# Nanobody swaps against a fumarylacetoacetate hydrolase family protein

The target is a fumarylacetoacetate hydrolase family protein from Francisellaceae.

Target sequence: MQIDLTKSKVICVGRNYVEHIHELNNEVPDNPVIFIKPNSSITKTLKLSSKRETHYECEIVFIFDNNSNIKAVGLGLDLTDRNLQSKLKAKGLPWELAKAFDNSAVISEFVAIDSKDIAFLNFKAYKNDILIQQGSYDLMIYKPQQIIDFLQQNEISICENDLLMTGTPKGVGVVNTGDKFKIELFCRDKKILATTF

Starting nanobody, numbered sequentially: EVQLLESGGGLVQPGGSLRLSCAASGRTSSINLMAWFRQAPGKERELVSEIYSSGSTKYADSVKGRFTISRDNSKNTLYLQMNSLKPEDTAVYYCNAIRVRDFKIRIYWGQGTLVTVSS

Computed backbone of the complex, before any changes:
């Protein structure tokens, strides 16, 4: 599916997997943790900078039509400078320097999906042939429709071909030069997308 | 608002079985997941098992194959069937529920039920 991303923004959800609730010892935020990666962050290939230690976060990615409905699904890496993110969090500062840098949203191709099938999505992610992350709709704290409703209530418009990165499960880690990622997306136990970064 | 009430704890010999129950009342329609946790004396509370609204389940490695989580939606009751019990399963077992409503996450805990596995 060919999609024009030249005007897209990337809406991201932090701490959106149930494992995070248990790790937070019941200290959860009152609302979804939302952040935006700008259009300039989008890339189709993994590109690293020697200026930072970059961590991967494998995520299910949705793309929207012109009515704020999900039209297709893909996979992505929410690349993060976790050392810098930790410093920013400790000072109560915005995360953009740790999350919104060039090439920090690594986005796959997309496959069309009906709304009735979204609840059956799951993925497996491998780094150098080793399983590193598994995620699914069931494991998400906020389901995609809840995030859509939240954004609209807060007057953050969802425009045609905007992206939603839905959060990452446990198993985040460092990206080293030469690492190869394979991520497989399943719906009702059928593989519907496979991507390599 | 959700209230959780555990029952079914007690003293059992090694190799025995118990079935824990957790009755949920109040606004149960928007519960995202339910879980069992346990806390042994002098240890941190740990996850035992989870069940999601879809019916999918997860288990801690230490209990896989011995414990079974289930939910009866008509009775709003969560169960934990514990088989082949070992002394290391001795703990207070807590029912947990996570509810997401109006974009708020609410976490509910029961008072706990004591399970003692001893000869």

All structures and effects here are computed, and none has been confirmed by experiment.

## CDR2, CDR3 and the target helices

What happens with Y to F at position 52, I to M at 98 and F to Y at 103? In the starting binder, the first reference, Y52 touches target V18 and L139, and I98 touches I21. F103 lies against target D149, F150 and Q153, its backbone hydrogen-bonded to Y142.

Prediction: Computed binding goes down. The mutant has no reliable pose, so contacts cannot explain why.

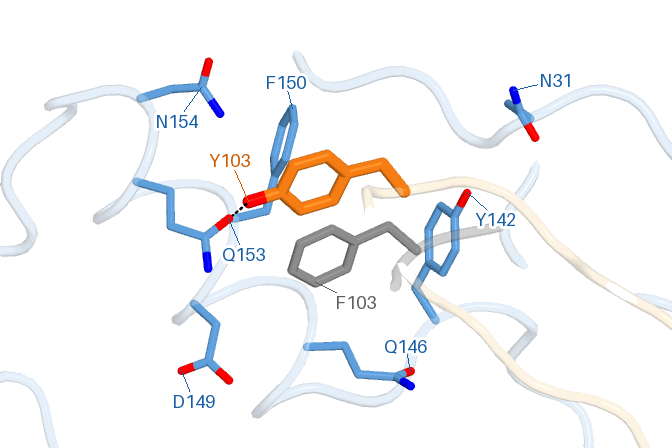
F to Y at 103 near target Y142, Q146 and F150, with the old side chain gray, the new orange and target residues blue. These views use one predicted model apiece and draw its polar contacts as dashes; the description keeps to bonds found in a majority of the models.

What about E to Q at position 50 with I to V at 105? Binder E50 hydrogen-bonds to target H22, while I105 sits against V28, I141 and Y142.

Prediction: The predicted effect is negative, and the binder's placement is uncertain. Losing a charge or shortening a hydrophobic side chain could be responsible.

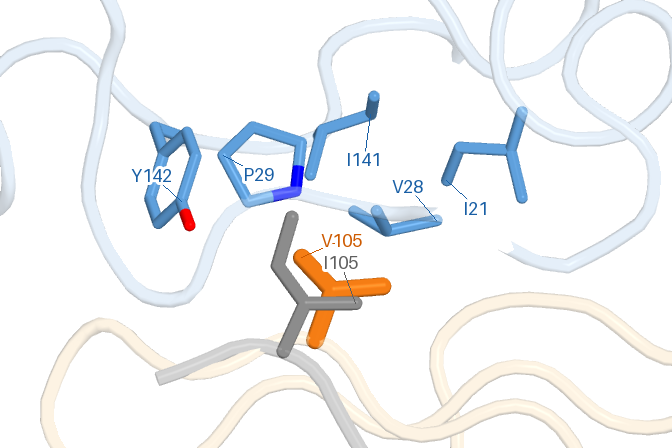
I to V at 105, beside target V28, I141 and Y142.

How does K to Y at position 58 fare with I to P at 105? Binder K58 forms a salt bridge with target E19 and touches L139; I105 meets V28, I141 and Y142.

Prediction: Predicted binding is weaker, with no dependable pose. Tyrosine cannot form the salt bridge and proline constrains the backbone, so either may contribute.

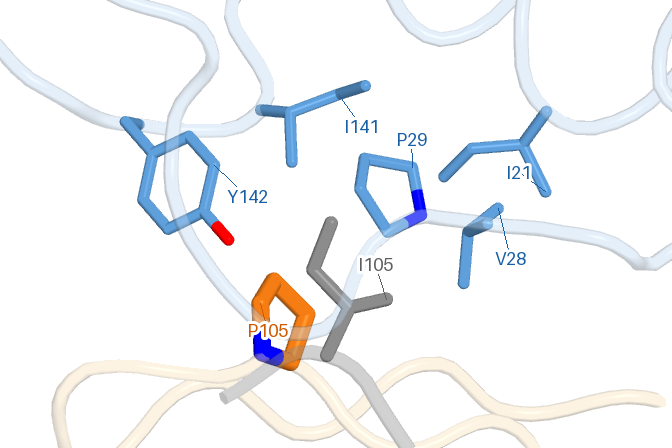
I to P at 105, laid onto the reference's pose near target V28, I141 and Y142.

What does I to Y at position 107 do alone? Binder I107 contacts target I21, N26 and V28.

Prediction: Computed binding goes down sharply. No trustworthy pose emerges, but the ring may be too bulky here.

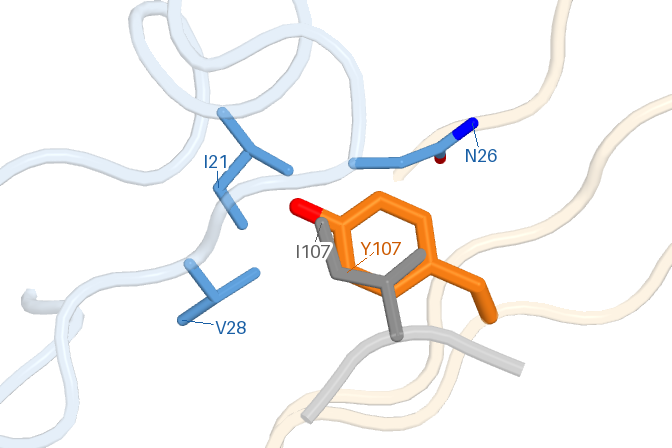
I to Y at 107, with target I21, N26 and V28.

And I to Y at position 98 with F to D at 103? Binder I98 rests on target I21, and the F103 ring on D149, F150 and Q153.

Prediction: The predicted effect is strongly negative, and the pose is unresolved. Aspartate might be repelled by target D149, or tyrosine might crowd I21.

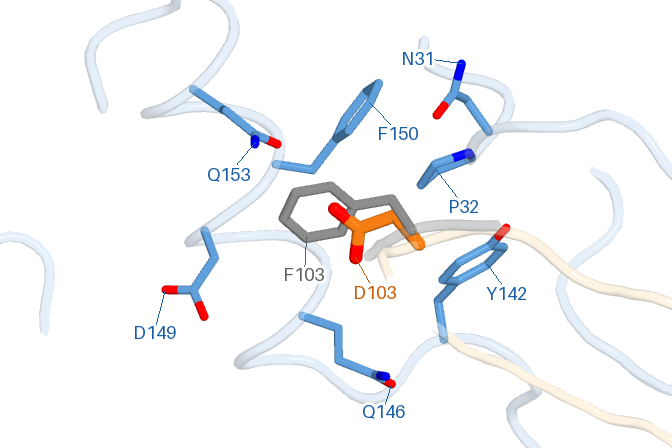
F to D at 103, near target D149, F150 and Q153.

What follows from Y to F at position 52, K to R at 58 and F to Y at 103? Binder Y52 touches target V18 and L139, K58 pairs with E19, and F103 meets D149, F150 and Q153.

Prediction: Predicted binding is much stronger, and this mutant becomes the reference. Binder F52 touches target D138 and L139, and R58 keeps the salt bridge. Y103 retains the backbone bond to target Y142, reaches P32 and adds hydrogen bonds to the backbone of Q146 and F150. Binder K104 leaves target D30. The added bonds plausibly help, though no swap is isolated. The first mutant shared F52 and Y103, so their value appears to depend on positions 58 and 98.

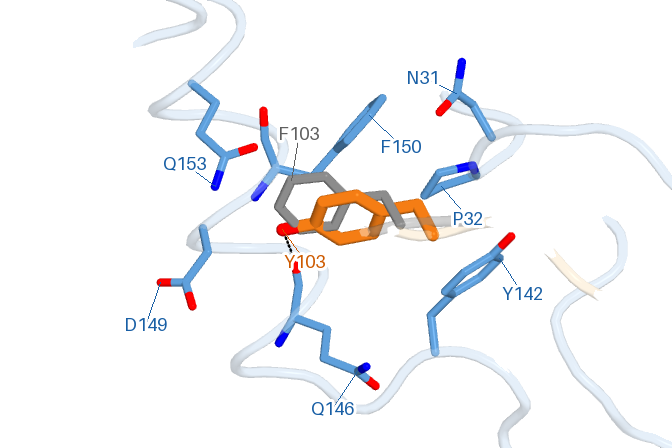
F to Y at 103, among target P32, Y142, Q146 and F150.

What comes of Y to F at position 103 with I to P at 105? Binder Y103 hydrogen-bonds to the backbone of target Q146 and F150, and I105 touches V28, I141 and Y142.

Prediction: Computed binding goes down steeply. Binder P105 keeps those neighbors and K104 regains target D30. F103 gains a backbone bond to target N31 but loses the bonds to Q146 and F150. The missing hydroxyl is a likely cause, though proline may share the blame.

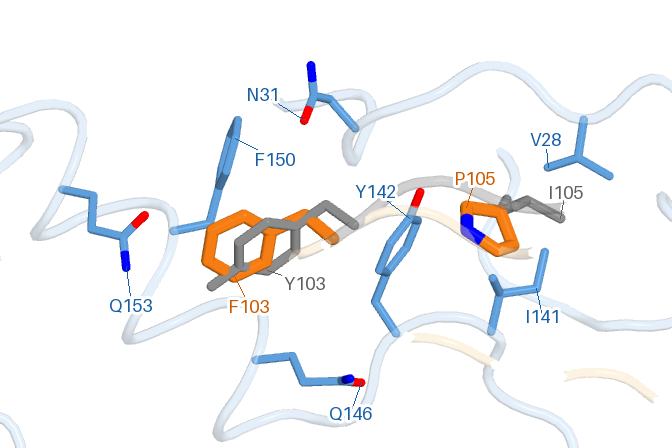
Y to F at 103 and I to P at 105, near target V28, Y142, Q146 and F150.

## CDR1 and the neighboring loops

What happens with L to G at position 33, S to L at 56 and I to V at 105? Binder L33 touches target V18, S56 hydrogen-bonds to D138, and I105 meets V28, I141 and Y142.

Prediction: Predicted binding is far weaker, and the binder cannot be placed reliably. Glycine removes a hydrophobic side chain and leucine cannot replace serine's hydrogen bond; either could matter.

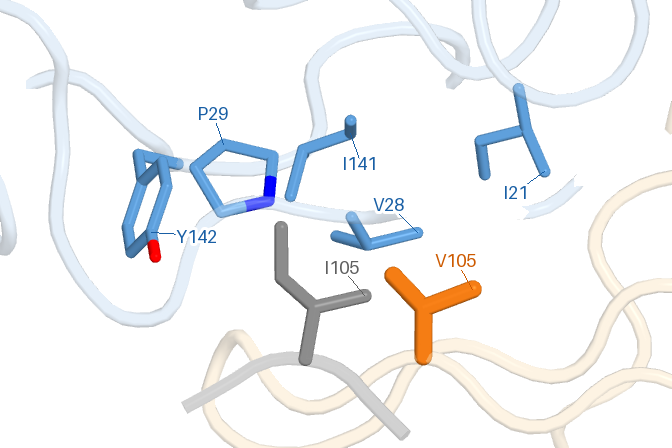
I to V at 105, amid target I21, V28 and I141.

What does N to L at position 32 do? In the reference, binder N32 only grazes target I141.

Prediction: The predicted effect is positive, so L32 is carried forward. It brushes target V18, M140, I141 and K143. Leucine may suit this largely hydrophobic patch, although such light contacts explain little.

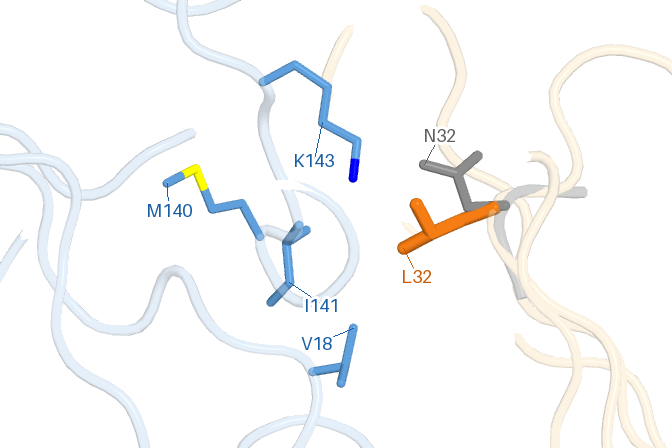
N to L at 32, facing target V18, M140, I141 and K143.

How does F to V at position 52 fare with I to L at 98? Binder F52 now spans target V18, D138 and L139, while I98 touches I21.

Prediction: Computed binding goes down. Binder L98 still meets target I21, and L32 settles against I141, but V52 reaches only D138. Lost hydrophobic coverage is a plausible cause, though the swap at 98 may contribute.

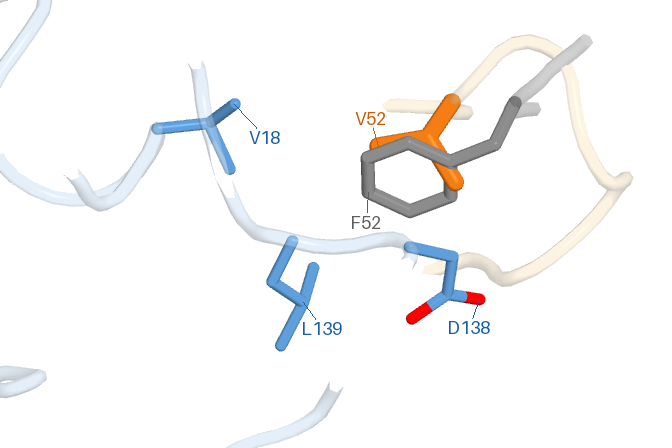
F to V at 52, with target V18, D138 and L139.

## CDR3 and the surface around target I141

What does I to V at position 105 do alone? Binder I105 lies against target V28, I141 and Y142.

Prediction: Computed binding holds steady, and the reference stays. V105 keeps target V28 and trades I141 and Y142 for I21, perhaps an even exchange. This casts suspicion on the swaps that accompanied it earlier.

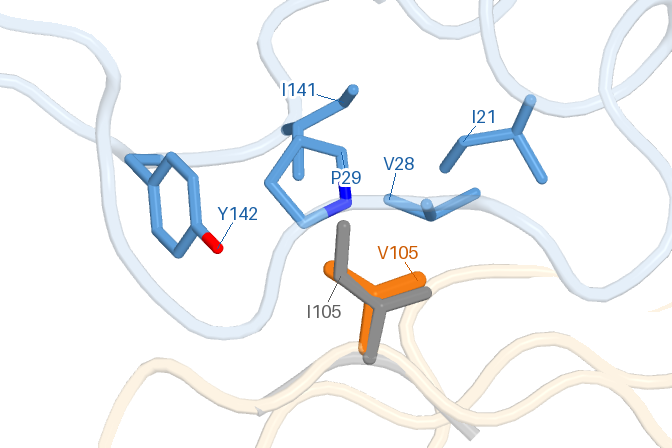
I to V at 105, between target I21, V28 and I141.

What about Y to M at position 103 with I to P at 105? Binder Y103 touches target P32 and bonds to the backbone of Q146 and F150; I105 contacts V28, I141 and Y142.

Prediction: Predicted binding is weaker. Binder M103 stays against target Y142, Q146 and F150 but loses P32 and tyrosine's extra hydrogen bonds. P105 shifts toward target I21, P29, N31 and P32. Both the lost bonds and a reshaped loop may cost binding.

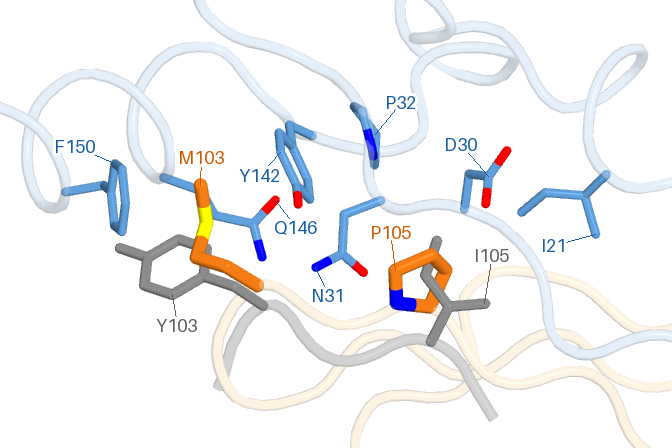
Y to M at 103 and I to P at 105, near target I21, P32, Q146 and F150.

## Around target D138 and Y142

What follows from S to N at position 56 with R to Q at 99? Binder S56 hydrogen-bonds to target D138, while R99 has no consistent partner.

Prediction: Computed binding goes up, making this mutant the reference. Binder N56 keeps the D138 bond, Q99 also lacks a lasting contact, and F52 loses target V18. These contacts do not explain the gain.

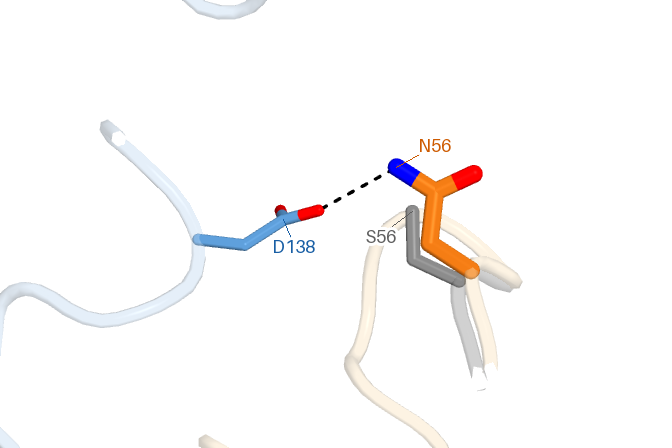
S to N at 56, beside target D138.

How does I to V at position 105 behave in this background? Binder I105 still meets target V28, I141 and Y142.

Prediction: The predicted effect is neutral, and I105 stays. Valine again touches target I21 and V28, suggesting room for either branched side chain.

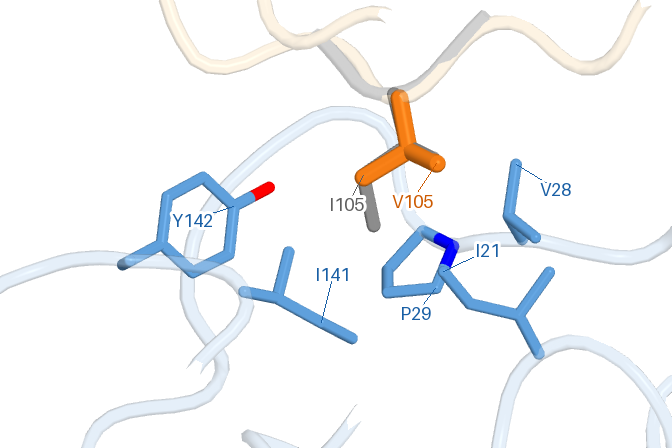
I to V at 105, near target I21, V28 and Y142.

What happens with F to Y at position 52 and V to F at 100? Binder F52 contacts target D138 and L139, and V100 touches Y142.

Prediction: Predicted binding is much weaker. Binder Y52 keeps the same partners, while F100 spreads across target P32, I141, Y142 and Q146. Despite contacts gained with target H22 and D138, binder Y103 loses P32 and its hydrogen bonds to Y142 and Q146. The new ring probably displaces Y103, though the two swaps are not separated.

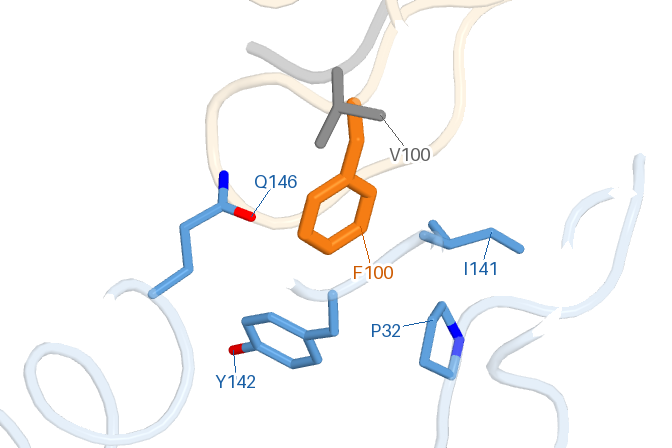
V to F at 100, among target P32, I141, Y142 and Q146.

## What this target wants from a binder

The best design carries L32, F52, N56, R58, Q99 and Y103. Its modelled interface is confident, and its predicted binding is far stronger than the start's.

Final sequence: EVQLLESGGGLVQPGGSLRLSCAASGRTSSILLMAWFRQAPGKERELVSEIFSSGNTRYADSVKGRFTISRDNSKNTLYLQMNSLKPEDTAVYYCNAIQVRDYKIRIYWGQGTLVTVSS

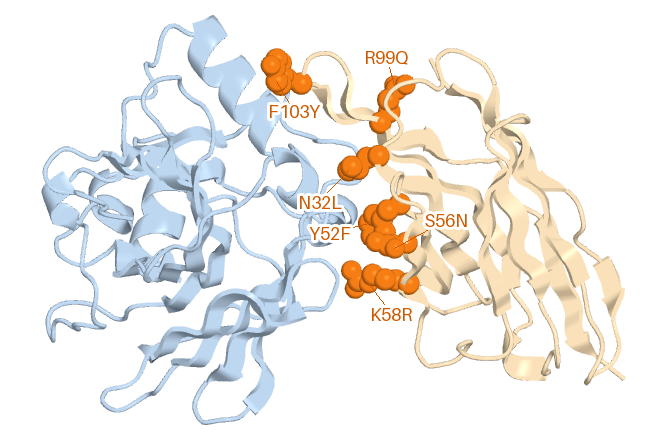
The final complex, with the target pale blue, the binder pale orange and side chains that differ from the start as orange spheres.

The predictions favor tyrosine at binder position 103, lying against target Y142 and F150 and hydrogen-bonding to the helix backbone. In CDR2 they favor an aromatic ring at 52 over target L139, hydrogen-bonding side chains at 54 and 56 for D138, and a positive charge at 58 for E19. Several of these preferences rest on combined swaps, and position 54 is never varied.

Moderately sized hydrophobic residues supply much of the rest: binder L32 and L33 near target V18, I98 and I107 on I21, V100 on Y142, and isoleucine or valine at 105 against V28. Framework F37 covers target H22.

The clearest thing to avoid is tyrosine at binder position 107. Large rings at 98 or 100, proline at 105, glycine at 33 and glutamine at 50 are also suspect, appearing only alongside other swaps in mutants with weaker predicted binding.